The target is an HNH domain-containing protein from a Bacteroidota bacterium.

Target sequence: MKENDFLCPQCRGQLKPNNKIIFSVKTKDGSVGLMLLSPHLGEYSVVKHKSFKLIDGEHLEVYCPICHENLGDQHEHKDLAKVLMINGEDKEYEIVFSLIVGQKCTYKVLGEDVEPFGEDADEYFNFWGEAPAY

Starting antibody Fv, with its heavy (H:) and light (L:) chains each numbered sequentially: VH: EVQLVESGGVLVKPGGSLKLSCAASGFDFDDKSMSWVRQTPEKRLEWVATITGSGVNTYYTDDVKGRFTVSRDNARNNLFLQMSHLRSEDTGIYYCSRNRRLTTFRFWGRGTTLTVSS VL: DIQMTQSPTSLSVSVGETVTITCRISENVKNAVAWYQQKEGKSPQLLVYAADKLEDGVPSRFSGSGSGTQYSLKINSLQSEDFGNYYCQHAYGALITFGGGTKVEIK

All structures and effects on binding described here are computed, and none has been measured.

The first design combines L:E55->A and L:A94->S. In the parent, which is always the best design so far, L:E55 has no stable contact with the target, while L:A94 in CDR-L3 rests against F125 (residues without a prefix are the target's). With these edits, the binder likely ranks alongside the parent. Serine keeps the F125 contact, L:A55 remains out of play, and H:L102 picks up P116. The ring of F125 seems to tolerate a small polar neighbor. Neither edit is kept.

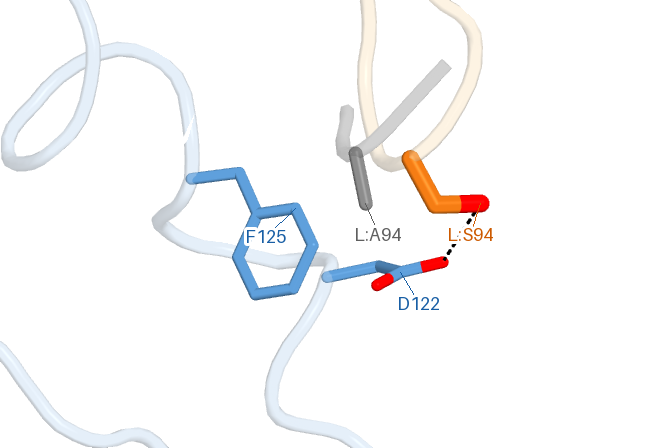
L:A94->S near D122 and F125, with the old side chain in gray, the new one in orange and target residues in blue. The close-ups each come from a single predicted structure, whose polar contacts are dashed; the discussion ignores those that don't recur across predictions.

The next design carries H:V56->I, H:R101->G, L:G93->K and L:A94->T. H:R101, in CDR-H3, hydrogen-bonds backbone to backbone with E112, and both packs against W128 and bonds to its backbone. H:V56 grazes E115, L:G93 grazes F125 and N126, and L:A94 meets F125. Introduced together, the edits have no clear effect on predicted binding, and the parent stays. Glycine gives up W128 but keeps the E112 bond, which needs no side chain, and the isoleucine and threonine behave like their predecessors. L:K93 forms a salt bridge with E123, as does H:R98 with E112, while hydrogen bonds to Y93 and E130 and one bridge to K91 disappear. Gains and losses may cancel.

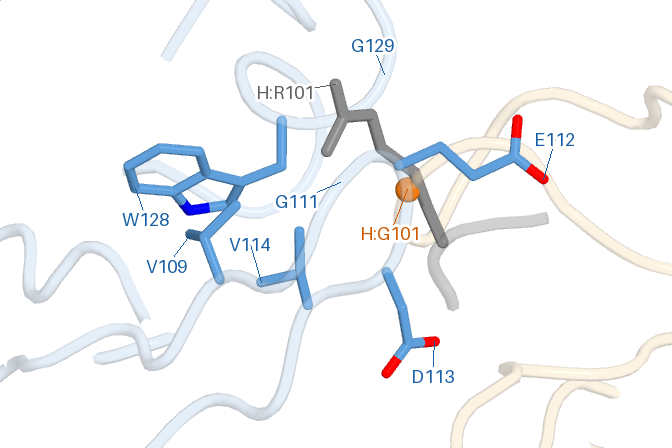
H:R101->G beside E112, V114 and W128.

H:D31->L, H:R100->I, H:L102->Y and L:A91->R follow. H:D31, in CDR-H1, pairs with K91, hydrogen-bonds to Y93 and touches L110. H:R100 lies against E112, H:L102 against F125, and L:A91 just reaches E130. Compared with the parent, this design is computed to be far worse, with no reliable placement on the target. Leucine cannot pair with a lysine and isoleucine offers a glutamate no charge, but the two bulkier substitutions could equally be at fault.

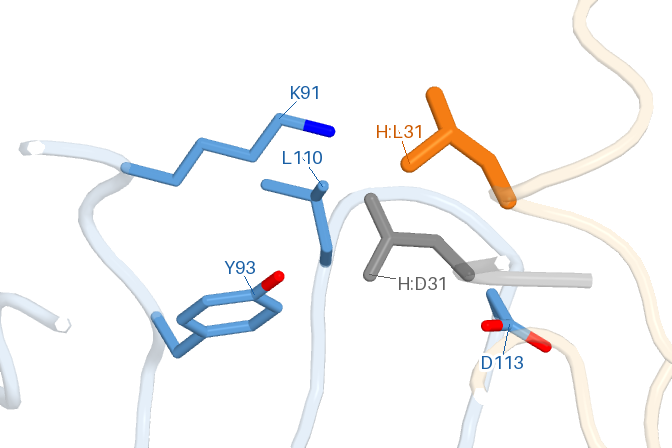
H:D31->L among K91, Y93, L110 and D113.

H:T52->N alters a CDR-H2 residue that lies against E115, and H:R101->V alters the arginine spanning E112 and W128. Applied to the parent, the pair is predicted to be highly detrimental, and the bound arrangement becomes uncertain. Since glycine is tolerated at H:101, loss of the arginine is an unlikely explanation by itself. A β-branched valine may strain the loop, or asparagine may fit poorly against E115.

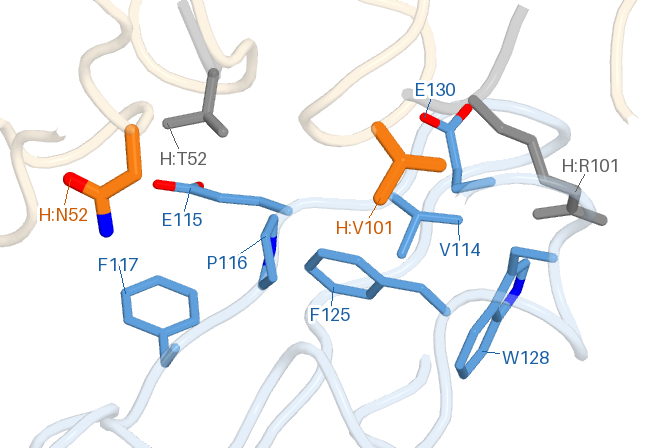
H:R101->V and H:T52->N with E115, F125 and W128.

H:R101->I and H:L102->I edit the adjacent CDR-H3 residues that meet W128 and F125. The predicted change in binding is a large decrease, and no credible complex emerges. Isoleucine, like valine, branches close to the backbone and restricts its conformations, which may disturb the main-chain bond to E112.

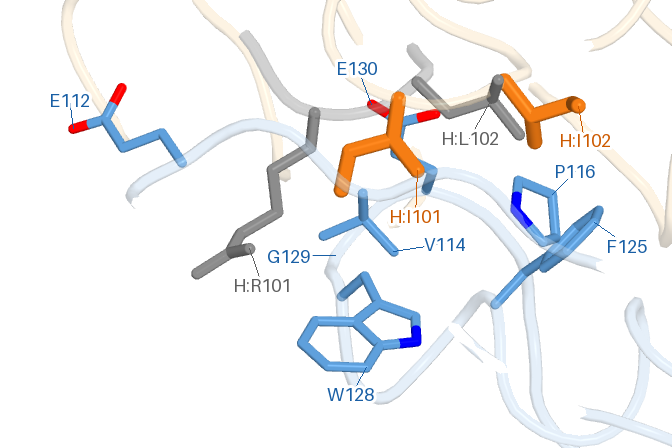
H:R101->I and H:L102->I near E112, F125 and W128.

Another design combines H:D31->N, H:V56->T, H:Y59->H and H:L102->M. H:D31 pairs with K91, H:V56 brushes E115, and both H:Y59 and H:L102 lean on F125. Once these edits are made, the modelled interaction is badly undermined and the binder's position is unresolved. Each edit looks conservative, but together they remove a charge and reshape the nonpolar surface offered to F125.

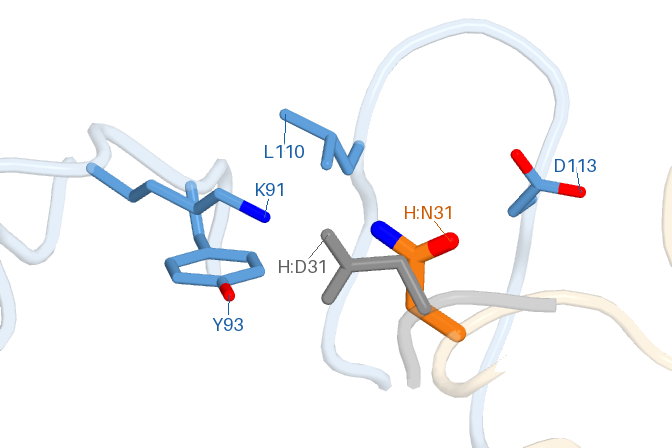
H:D31->N beside K91, Y93 and L110.

H:S33->R, H:G55->R, H:L102->R and L:G93->A come next. The serine and the glycines lightly touch V114, E115 and the F125 region, respectively, and the leucine packs against F125. With these edits, the binder likely ranks far below the parent, and it cannot be placed with confidence. Arginine might seem to suit so acidic a surface, but here it probably crowds tight spaces and puts charge against hydrophobic side chains.

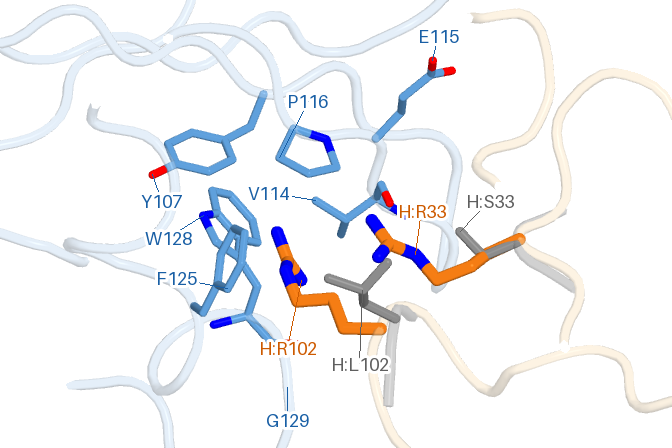
H:L102->R and H:S33->R, laid onto the parent's pose, near V114, P116, F125 and W128.

The following design joins H:K32->H and H:S33->G to H:R101->G and L:G93->K. H:K32 makes a salt bridge with D113, H:S33 skims V114, H:R101 engages E112 and W128, and L:G93 lies at the edge of F125 and N126. When introduced, the set improves predicted binding, and all four edits pass into the new parent.

The binder shifts on the target. H:H32 and H:G33 only brush D113, but the H:G53 backbone now bonds to it, H:N57 bonds to E115 and H:R98 pairs with E112. H:G101 keeps its backbone bond, and L:K93 lies against D122 while pairing with E123. The H:D28 bridge to K91, the H:D31 bond to Y93 and the H:S54 backbone bond to E115 are lost. The H:101 and L:93 edits appeared earlier in a neutral design, so the smaller CDR-H1 residues may be what lets the binder settle against the target's strand, although those designs also differ at H:56 and L:94.

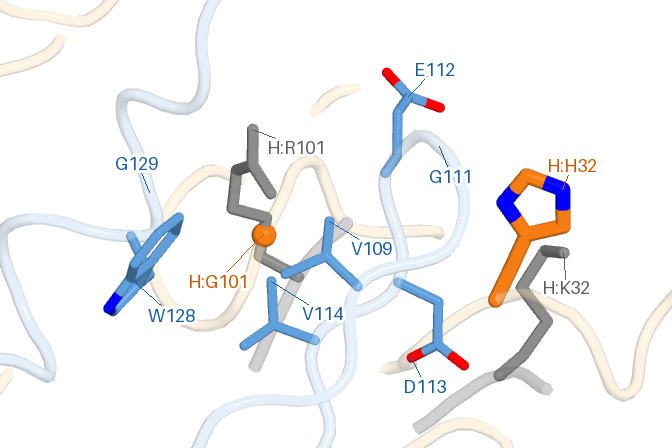
H:R101->G and H:K32->H around E112, D113 and W128.

H:L102->M and L:A32->R are then tried. In this parent, the leucine nestles among V114, P116 and F125, and the CDR-L1 alanine rests on N126. Relative to the parent, the computed result is far worse, without a dependable binding geometry. Methionine may fill the hydrophobic patch less well than leucine, and arginine may not fit where a methyl group already meets the target.

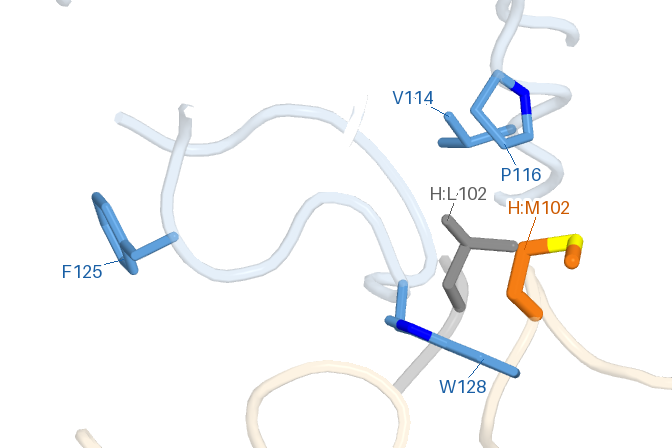
H:L102->M among V114, P116, F125 and W128.

The next set is H:G33->Y, H:G53->R, H:R106->K and L:A32->R. H:G33 lies close to D113, H:G53 bonds to it through the backbone, H:R106 pairs with E112, and L:A32 touches N126. These edits are predicted to be very damaging, and no convincing complex forms. Lysine preserves the charge at H:106, so the simpler inference is that large side chains obstruct the close approach that glycine and alanine allow.

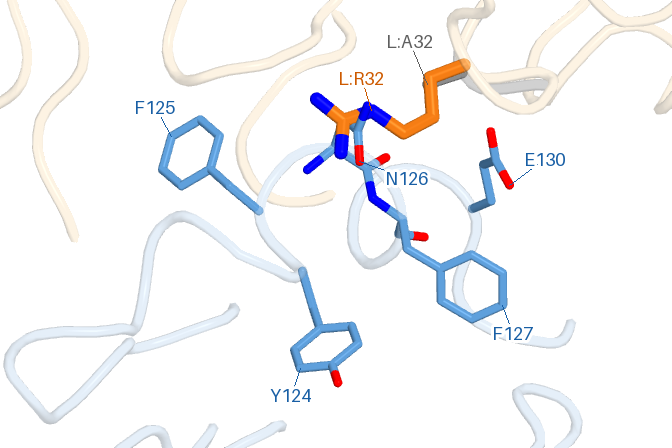
L:A32->R, laid onto the parent's pose, near F125, N126 and E130.

H:D31->Q, H:S54->G, L:Y49->F and L:A94->I involve, in order, the salt bridge to K91, a hydrogen bond to E115, a faint framework contact with G129 and packing on F125. The expected change in binding is negligible, and the parent is retained. Glutamine trades K91 for L110, glycine loses the E115 bond, and phenylalanine and isoleucine keep the old contacts. H:V56 moves against E115 as H:T103 leaves F125. Neither the K91 bridge nor the serine's hydroxyl appears essential, though the added packing may be compensating.

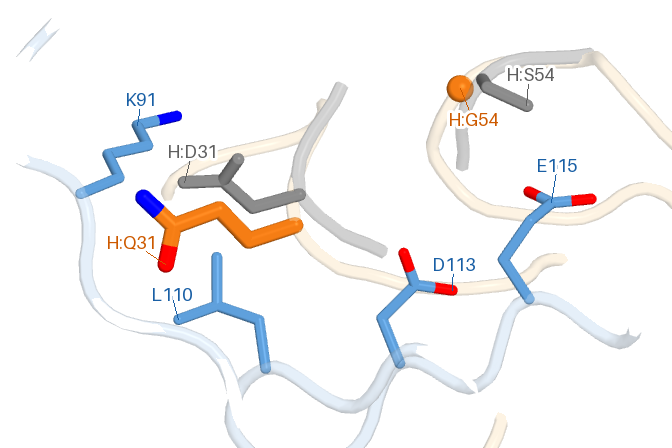
H:D31->Q and H:S54->G with K91, L110, D113 and E115.

L:N31->T changes a residue with no lasting target contact, and L:K93->N changes the lysine that engages D122 and E123. Once both are made, the predicted interaction is weakened. Threonine only grazes N126 and E130, while asparagine still touches D122 but forms no bridge to E123. H:N57 also loses its bond to E115, and L:A32 and L:A91 leave N126. A long, positive side chain probably suits this acidic helix better, though the threonine may share responsibility.

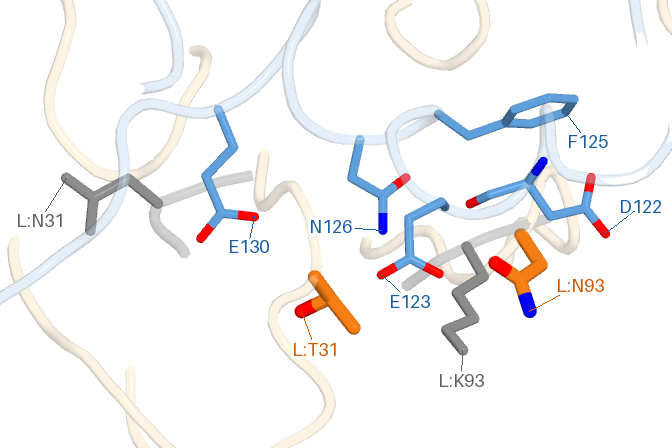
L:K93->N and L:N31->T near D122, E123, N126 and E130.

H:D31->S, H:N99->P, L:A32->E and L:K93->P replace residues that respectively pair with K91, brush E112, rest on N126 and pair with E123. With this set, the binder likely ranks far beneath the parent, and its orientation is left in doubt. Plausible causes include the missing charge pairs, prolines constraining the CDR3 loops, and an added carboxylate near an already acidic surface.

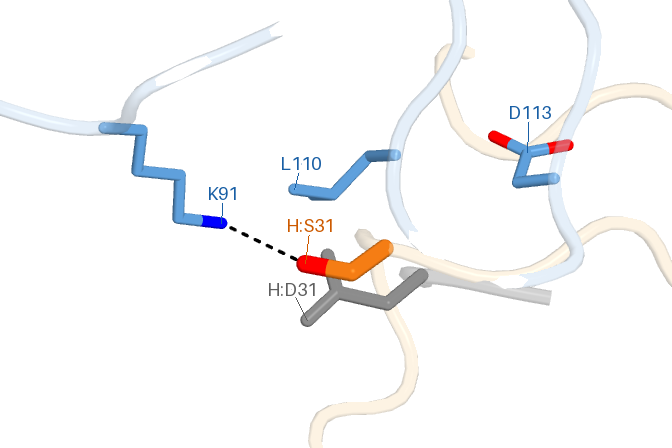
H:D31->S beside K91, L110 and D113.

H:V56->N and L:K30->E act on the rim, where the valine just touches E115 and the lysine has no consistent partner. Introducing them improves computed binding, and both are carried forward. H:N56 stays marginal and L:A91 slips off N126, but L:E30 hydrogen-bonds to H77, in a separate target loop. That bond is the likeliest source of the gain, although the edits are not tested apart.

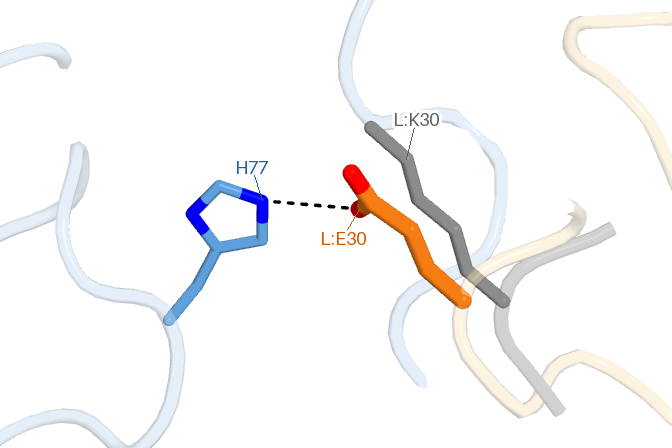
L:K30->E next to H77.

H:D31->E, H:N56->S, H:L102->M and L:A94->S modify the partner of K91, a marginal neighbor of E115, the leucine against V114, P116 and F125, and the alanine on F125. Against the parent, the prediction is far worse. Yet the edited residues keep their partners, with H:E31 adding L110 and H:S56 bonding to E115. H:G33 also bonds to D113 and L:K53 reaches E130, while H:T52 and H:N57 lose their hold on E115. The contacts do not fully explain so large a drop, but every design that replaces H:L102 fares badly, suggesting that its exact shape matters.

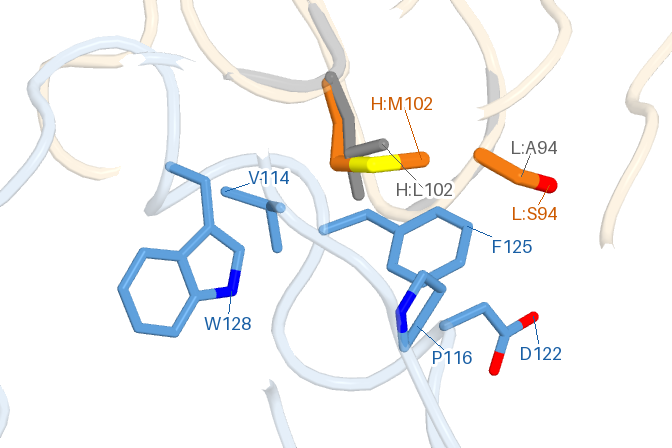
H:L102->M and L:A94->S with V114, P116, D122 and F125.

The best design overall therefore carries H:K32->H, H:S33->G, H:V56->N, H:R101->G, L:K30->E and L:G93->K. It is predicted to bind far better than the starting antibody, with moderate confidence in its interface.

Final sequence: VH: EVQLVESGGVLVKPGGSLKLSCAASGFDFDDHGMSWVRQTPEKRLEWVATITGSGNNTYYTDDVKGRFTVSRDNARNNLFLQMSHLRSEDTGIYYCSRNRGLTTFRFWGRGTTLTVSS VL: DIQMTQSPTSLSVSVGETVTITCRISENVENAVAWYQQKEGKSPQLLVYAADKLEDGVPSRFSGSGSGTQYSLKINSLQSEDFGNYYCQHAYKALITFGGGTKVEIK

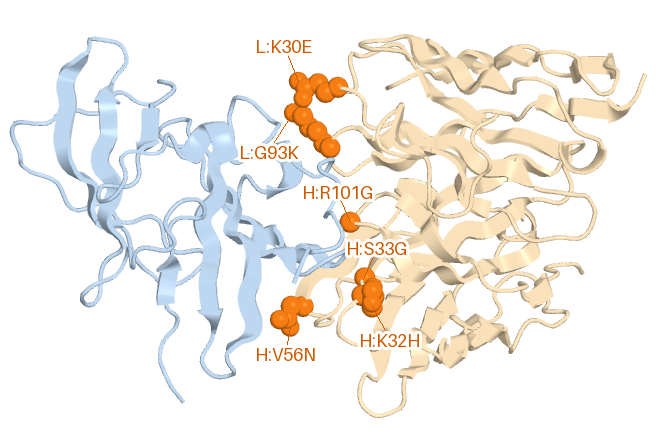
The final complex, with the target in pale blue, the binder in pale orange and side chains that differ from the start as orange spheres.

On this target, the predictions favor a binder that lies close along the stretch from E112 to P116. Arginines at H:98, H:100 and H:106 pair with E112, the backbones of H:G101 and H:G53 bond to E112 and D113, and the small polar H:T52, H:S54 and H:N57 bond to E115. The hydrophobic patch of V114, P116 and F125 takes leucine at H:102, with H:Y59, H:T103 and L:A94 also around F125. At the edges, the favored residues are lysine at L:93 for E123, glutamate at L:30 for H77, and alanine at L:32 against N126 and W128. H:D31 pairs with K91, though glutamine is tolerated there, and L:94 accepts several side chains.

The predictions disfavor replacing H:L102, β-branching at H:101, bulk at H:33, H:53 or H:55, and charged side chains at L:32. Each of these appears only alongside other edits, so the warnings are inferences, strongest where the pattern recurs.